The target is a uridine kinase family protein from Brevundimonas.

Target sequence: MTSGAVSVAGLVADVSAIRVGDRPVIVGIDGRSGVGKSTLARAIAAQTAATVIGGDDFFAGGTTLVDAPPEHLADLCIDRQKLLRVLEDLRSGRTAAWRAFDWEAFDGRLEVALTQAAPADVIIVEGVYSCHPDLRPVLDLRVLAKVAPDVREDRLKAREGEIGPWDRQWHAAEDWYFATLAPDTAFDRVVDTTDEYRL

Starting nanobody, numbered sequentially along the chain: QVQLVESGGGLVQAGGSLRLSCAASRSDVNLKEMGWYRQAPGKQRELVADIYKNGNTIYADSVKGRFTIARDNAKNTAYLQMNSLKPEDTAVYYCNAALGPFGGKELWGQGTQVTVSS

Folding the sequences together gives this model.
Amino acid sequence: MTSGAVSVAGLVADVSAIRVGDRPVIVGIDGRSGVGKSTLARAIAAQTAATVIGGDDFFAGGTTLVDAPPEHLADLCIDRQKLLRVLEDLRSGRTAAWRAFDWEAFDGRLEVALTQAAPADVIIVEGVYSCHPDLRPVLDLRVLAKVAPDVREDRLKAREGEIGPWDRQWHAAEDWYFATLAPDTAFDRVVDTTDEYRL
Amino acid sequence: QVQLVESGGGLVQAGGSLRLSCAASRSDVNLKEMGWYRQAPGKQRELVADIYKNGNTIYADSVKGRFTIARDNAKNTAYLQMNSLKPEDTAVYYCNAALGPFGGKELWGQGTQVTVSS
Repeated sequence: MTSGAVSVAGLVADVSAIRVGDRPVIVGIDGRSGVGKSTLARAIAAQTAATVIGGDDFFAGGTTLVDAPPEHLADLCIDRQKLLRVLEDLRSGRTAAWRAFDWEAFDGRLEVALTQAAPADVIIVEGVYSCHPDLRPVLDLRVLAKVAPDVREDRLKAREGEIGPWDRQWHAAEDWYFATLAPDTAFDRVVDTTDEYRL
Repeated sequence: QVQLVESGGGLVQAGGSLRLSCAASRSDVNLKEMGWYRQAPGKQRELVADIYKNGNTIYADSVKGRFTIARDNAKNTAYLQMNSLKPEDTAVYYCNAALGPFGGKELWGQGTQVTVSS
């Protein structure tokens, strides 16, 4: 496993080398908030014609955060069963449809309109927790995107302004998750996106 | 629903300038970063420039020194000043913004064509 500057061409080659018969190759791109997962997914998709599923659509952590330990928050954050059903539909060659979390309203509701994703030969799911143990059995390639901690902190502050208690609880949940359920050794590739803006 | 609307594209001679604008349909929402991507025919969509709420900016190497991004946070509007335009800058330019905590929703404009003739 190499921990160096990301090579989109290298990841595209990795994806293209995977042989799974007549079904889609499914790629997970995981990493802490602020490491450029979405941008990396789009760069790979541009060269593979992949369908990209954003994990933030499956947010289930609520809009107010009560005091809970990081382990509990990590378990609640993403509706993994809903995401798994989406991935299984796409894996079977069917169009997937779901109601995404409504980040605009930000009051706990889901969007009224269905989001749809077309099947493709390559499916990329990107997001924090996208390579959770419950999801790993359907993934053919597991990628961890990382940046230097000070670069990540700078990116988060630039995006959010101040990092408040609600953000910190989710960041603590991420820290717990990557320290326990998703260490570097749980991934096929660990890539450094420090030098890539949003990637 | 918040929408992003681009304007300012068009045809210009090499060496010329254009100014793109991207206005969010509402000024009362908390947009995070705003930016511009471009896509030429047969090419991947690539980041051109991005700007955070605190004013920090990032530019693609290919446009650094020629393009300047700015934003008006009160109006939720971003501007891209494109100077010293080259034929290779020809593309559809898409406004992009992140909305909500974590930037959990990504917004895209419809795109505006920029064509730079020799």

All structures and binding effects described here are computed predictions rather than laboratory measurements.

## Trial 1: Position 58

Q: What does I58L do in CDR2?

A: It ties with the parent, here the starting nanobody, by the score. Ile58 rests against target Tyr197, whereas leucine only grazes it. Binder Glu33 and Asp50 also lose their salt bridges to target Arg198, apparently at little cost. Ile58 stays.

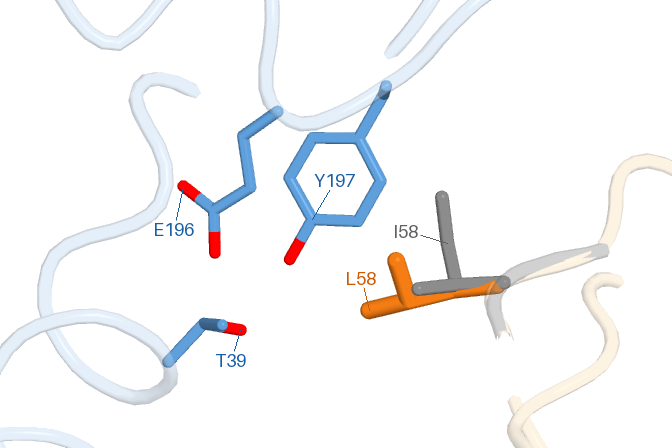
I58L near target Glu196 and Tyr197, with the old side chain overlaid in gray, the new in orange and the target in blue. Only one of the repeated predictions is pictured each time, with dashes for its possible hydrogen bonds; the text goes by what most predictions agree on, which may be fewer bonds.

## Trial 2: Positions 52, 54 and 105

Q: How do Y52N and N54L in CDR2 fare with K105L in CDR3?

A: By the score, the variant is far inferior, and no reliable pose emerges. In the parent, Tyr52 lies against target Ala158, Arg159 and Tyr197, Asn54 touches target Ala158, and Lys105 pairs with target Glu104 and Glu111. Losing either the ring or the charge could matter.

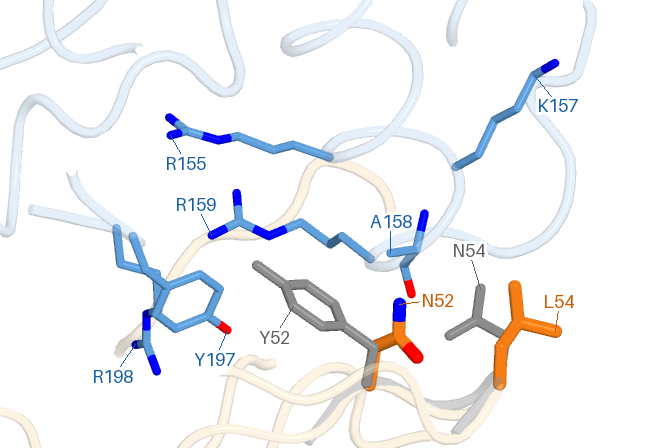
Y52N and N54L on the parent's pose, near target Ala158, Arg159 and Tyr197.

## Trial 3: Positions 50, 52 and 103

Q: What follows from D50Y and Y52D in CDR2, plus G103L in CDR3?

A: The result is far inferior by the score, with no dependable placement. It gives up the acid that pairs with target Arg198, removes the binder's Tyr52 ring, and adds bulk where glycine skims target Arg159 and Glu160. These effects cannot be separated.

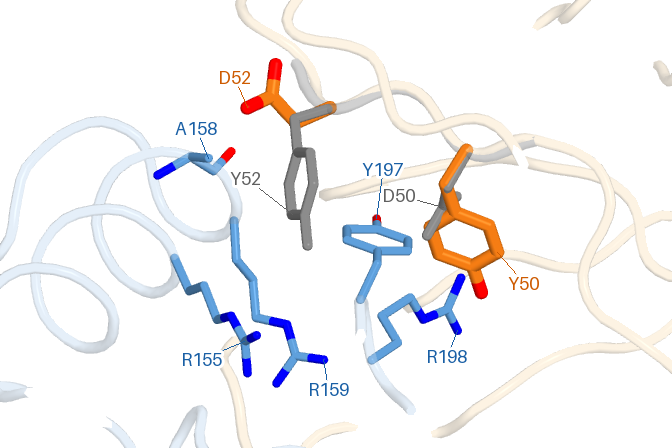
Y52D and D50Y on the parent's pose, near target Arg159, Tyr197 and Arg198.

## Trial 4: Positions 50, 96 and 105

Q: What about D50N in CDR2, with N96I and K105Q in CDR3?

A: This set is far inferior by the score, and its pose is uncertain. Binder Asp50 and Asn96 both engage target Arg198 in the parent, while Lys105 meets two target glutamates. Removing two charges and a hydrogen-bonding group together may cost too much.

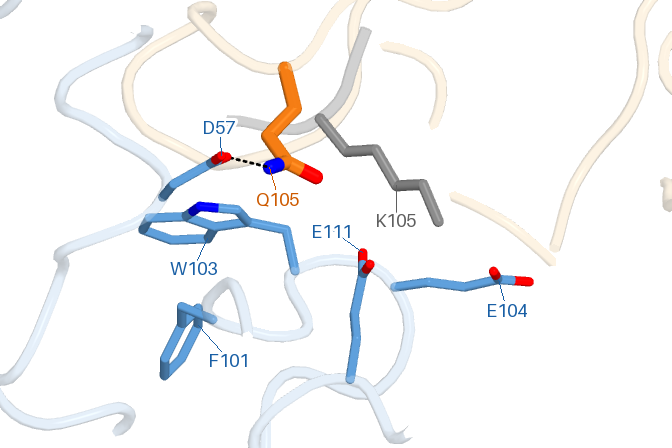
K105Q near target Glu104 and Glu111.

## Trial 5: Positions 32, 52 and 101

Q: How does K32H in CDR1 combine with Y52F in CDR2 and P101I in CDR3?

A: The score is about level, so the parent stays. In a shifted pose, His32 hydrogen-bonds to target Glu162, replacing lysine's salt bridge to Glu160. Ile101 only brushes the aromatic target patch that proline packs against. Phe52 loses target Tyr197 but keeps Ala158 and Arg159, suggesting that the hydroxyl is dispensable.

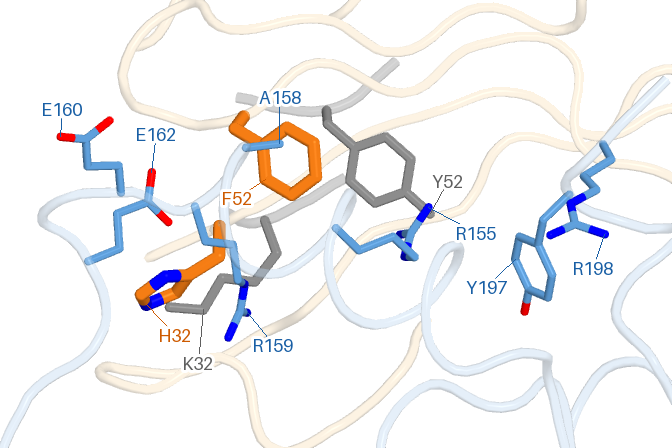
Y52F and K32H near target Ala158, Arg159, Glu160 and Glu162.

## Trial 6: Position 52

Q: What does Y52L do alone?

A: It is far inferior by the score and leaves no convincing pose. Leucine is hydrophobic but lacks a flat face, so the packing against target Ala158 and Arg159 probably needs a ring. That would also fit trials 2 and 3.

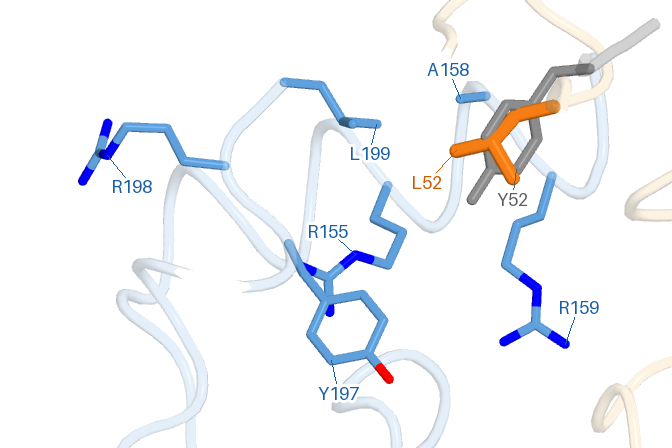
Y52L near target Ala158, Arg159 and Tyr197.

## Trial 7: Position 58

Q: How does I58E compare with the parent?

A: The two are about even by the score, and Ile58 remains. Glutamate packs on target Tyr197 as isoleucine does, and the salt bridges to target Arg198 again disappear. This position seems tolerant.

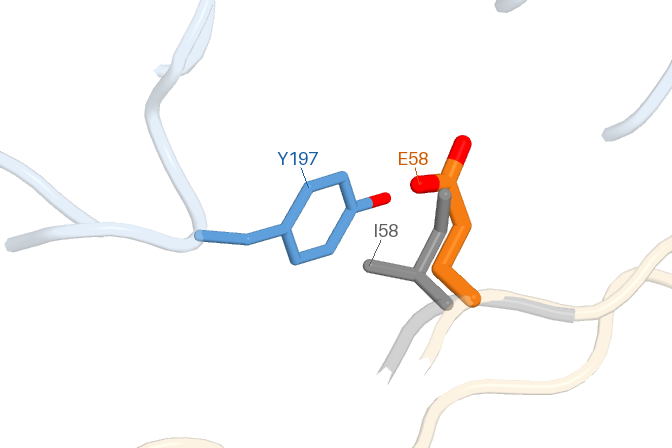
I58E beside target Tyr197.

## Trial 8: Positions 52, 96 and 101

Q: What comes of Y52F with N96W and P101Y in CDR3?

A: The variant is superior by the score and becomes the parent. The pose shifts, and Tyr101 keeps proline's contacts with target Trp103 and Trp166, reaches Trp170, and hydrogen-bonds to His171 and the Asp167 backbone. Phe52 holds target Ala158 and Arg159, while Trp96 gives up asparagine's bond to target Arg198 and hardly touches the target. Tyr101 is a plausible contributor, though all three change together.

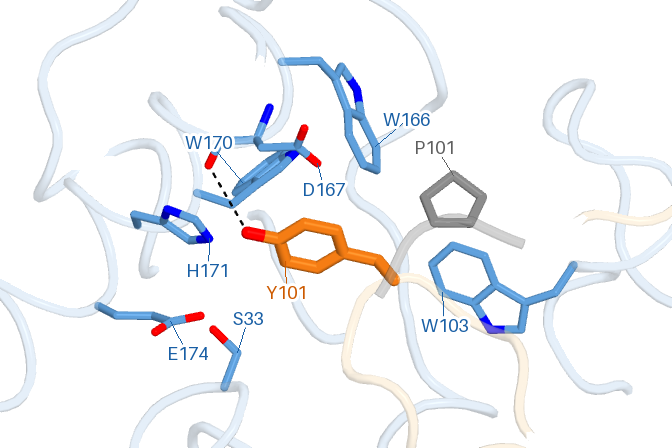
P101Y among target Trp103, Trp166, Asp167, Trp170 and His171.

## Trial 9: Positions 100 to 102

Q: How does CDR3 respond to G100F, Y101S and F102I?

A: By the score, the new loop is inferior. Phe100 gains packing on target Trp103 and Phe106, but Ser101 trades tyrosine's tryptophan contacts for target Arg159 and a bond to Asp167. As the pose moves, Ile102 leaves phenylalanine's site by target Asp56, Phe59 and Val128 for Trp166 and Trp170. One new ring may not make up for two lost.

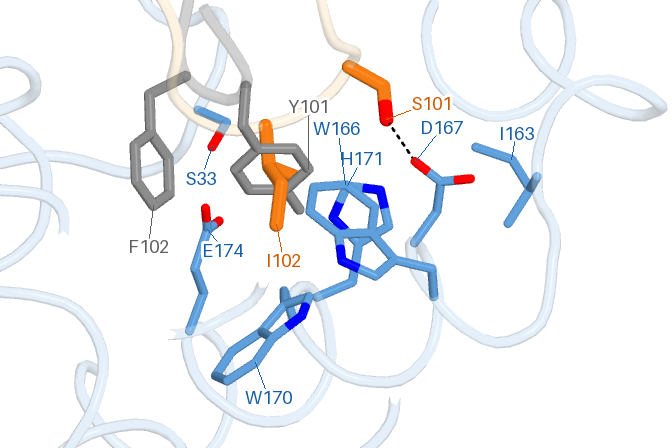
F102I and Y101S near target Trp166, Asp167 and Trp170.

## Trial 10: Positions 33, 52 and 54

Q: What happens with E33Y in CDR1, plus F52L and N54W in CDR2?

A: The design is far inferior by the score and cannot be placed with confidence. It removes Glu33's salt bridge to target Arg159 and enlarges the residue beside target Ala158. Given trial 6, Leu52 alone might explain the drop.

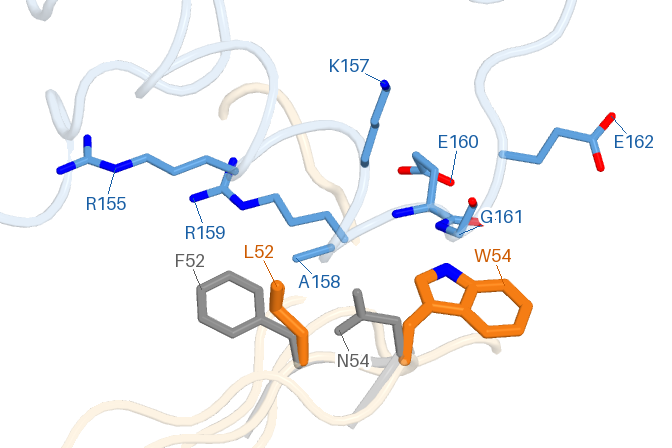
N54W and F52L on the parent's pose, near target Ala158 and Arg159.

## Trial 11: Position 101

Q: What does the reversal Y101P do?

A: It is far inferior by the score. Proline still touches target Trp103 and Trp166 but loses Trp170 and both of tyrosine's hydrogen bonds. The pose shifts, and binder Lys32 parts from target Glu160. In this parent, tyrosine seems to hold the arrangement together.

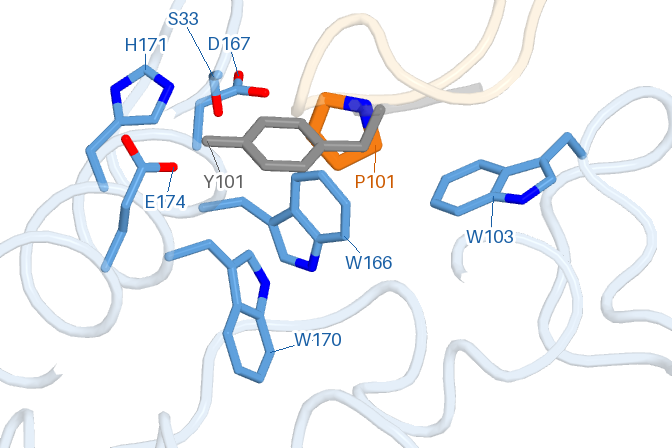
Y101P near target Trp103, Trp166, Trp170 and His171.

## Trial 12: Positions 52, 96 and 99

Q: How does F52L fare with W96Y and L99Y in CDR3?

A: The combination is far inferior by the score, without a trustworthy pose. In the parent, Leu99 packs on target Trp103 and Glu104, and Trp96 makes little contact. With the binder's ring at 52 gone again, little can be learned about either tyrosine.

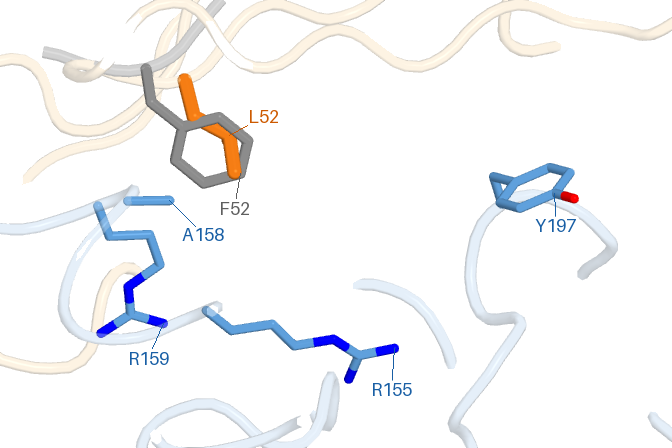
F52L near target Ala158 and Arg159.

## Trial 13: Positions 32, 101 and 103

Q: What results from K32P in CDR1, with Y101P and G103E in CDR3?

A: This variant is superior by the score and is the new parent. Pro32 keeps lysine's packing on target Arg159 and Glu160 without the salt bridge, and Pro101 again loses tyrosine's hydrogen bonds. Glycine at 103 offers only a backbone bond to target Asp56. In the shifted pose, Glu103 adds a salt bridge to target Lys37 and bonds to the backbone of Gly36, Lys37 and Ser38, despite nearby Glu126.

That target stretch resembles a phosphate-binding loop, which would suit a carboxylate. Since Y101P alone does badly, one or both of its companions must compensate.

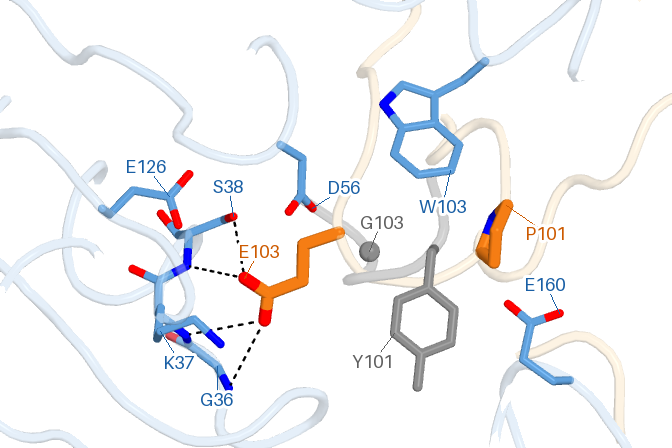
Y101P and G103E near target Gly36, Lys37, Ser38 and Trp103.

## Trial 14: Positions 52, 53 and 103

Q: What is the effect of F52L and K53L in CDR2, with E103Y in CDR3?

A: By the score it is far inferior, and no clear pose forms. Tyrosine cannot replace the charge facing target Lys37, but Leu52 is again a suspect. Binder Lys53 bonds to target Ala158 through its backbone, so its side chain's role is unclear.

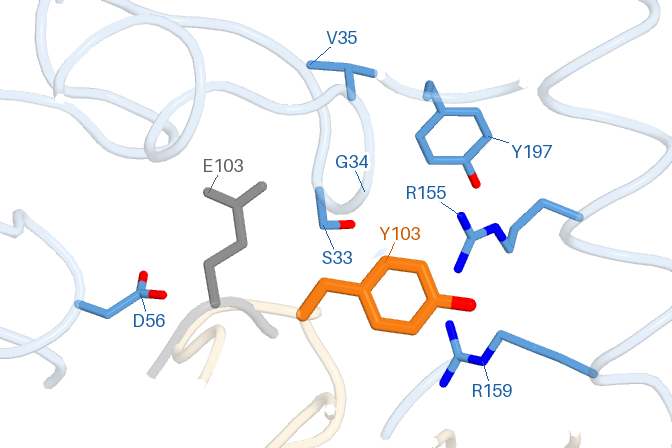
E103Y near target Ser33, Gly34 and Asp56.

## Trial 15: Positions 32, 96 and 103

Q: Where do P32M, W96N and E103G lead?

A: They give a design that is inferior by the score. The pose moves, and Met32 touches target Glu162 instead of Arg159 and Glu160. Neither residue at binder position 96 makes lasting contact, and Gly103 loses all of glutamate's interactions. This fits an anchoring role for Glu103 without isolating it.

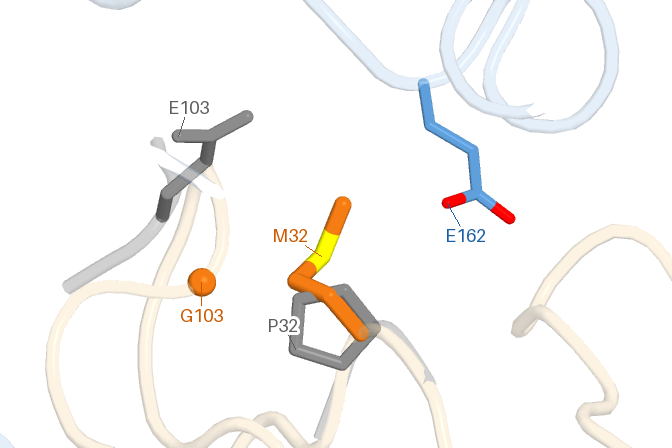
E103G and P32M, with the old binder laid onto the new pose, and target Glu162.

## Trial 16: Position 102

Q: What does F102Y do in CDR3?

A: It is superior by the score and is kept. Like phenylalanine, Tyr102 packs on target Phe59, Trp103 and Trp166 and bonds through its backbone to Arg159. It leaves target Asp56 but adds Ser33, Trp170 and a hydrogen bond to Glu174. The gain probably comes from giving the hydroxyl a partner while the ring stays in aromatic surroundings.

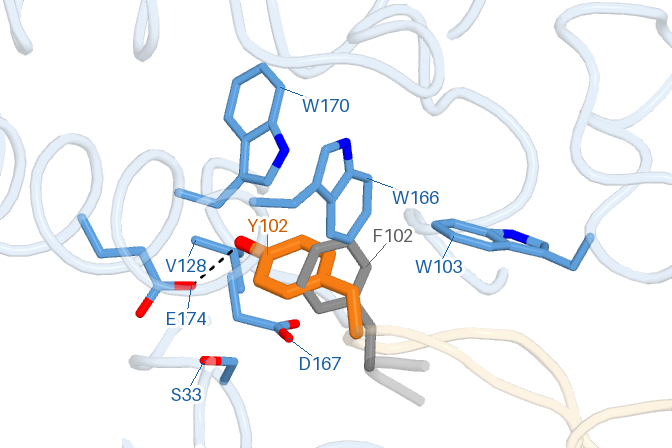
F102Y among target Trp103, Trp166, Trp170 and Glu174.

## The resulting design

The best design carries K32P, Y52F, N96W, F102Y and G103E. It is far superior to the start by the score, and its predicted interface is moderately confident.

Final sequence: QVQLVESGGGLVQAGGSLRLSCAASRSDVNLPEMGWYRQAPGKQRELVADIFKNGNTIYADSVKGRFTIARDNAKNTAYLQMNSLKPEDTAVYYCWAALGPYEGKELWGQGTQVTVSS

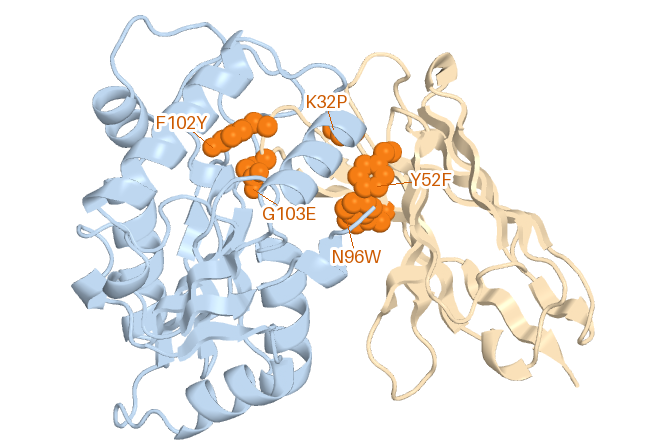
The whole final complex, with the target in pale blue, the binder in pale orange and the changed side chains as orange spheres.

## What this target wants

The predictions favor an aromatic ring at binder position 52, against target Ala158 and Arg159. They favor tyrosine at binder 102, among the target's tryptophans and within reach of Glu174. Glutamate at binder 103, facing target Lys37, also looks favorable, although it is never tested alone.

Binder position 101 packs on target Trp103 and Trp166, and its preference depends on context: tyrosine is favored alongside Lys32 and Gly103, while proline works alongside Pro32 and Glu103. Binder Glu33, Lys105 and Glu106 supply complementary charges for target Arg159, Glu111 and Arg42, respectively. Binder position 58 appears permissive, and salt bridges to target Arg198 seem optional.

The predictions argue most clearly against a non-aromatic residue at binder 52. They also discourage removing several polar contacts at once, or placing non-aromatic residues at both 101 and 102.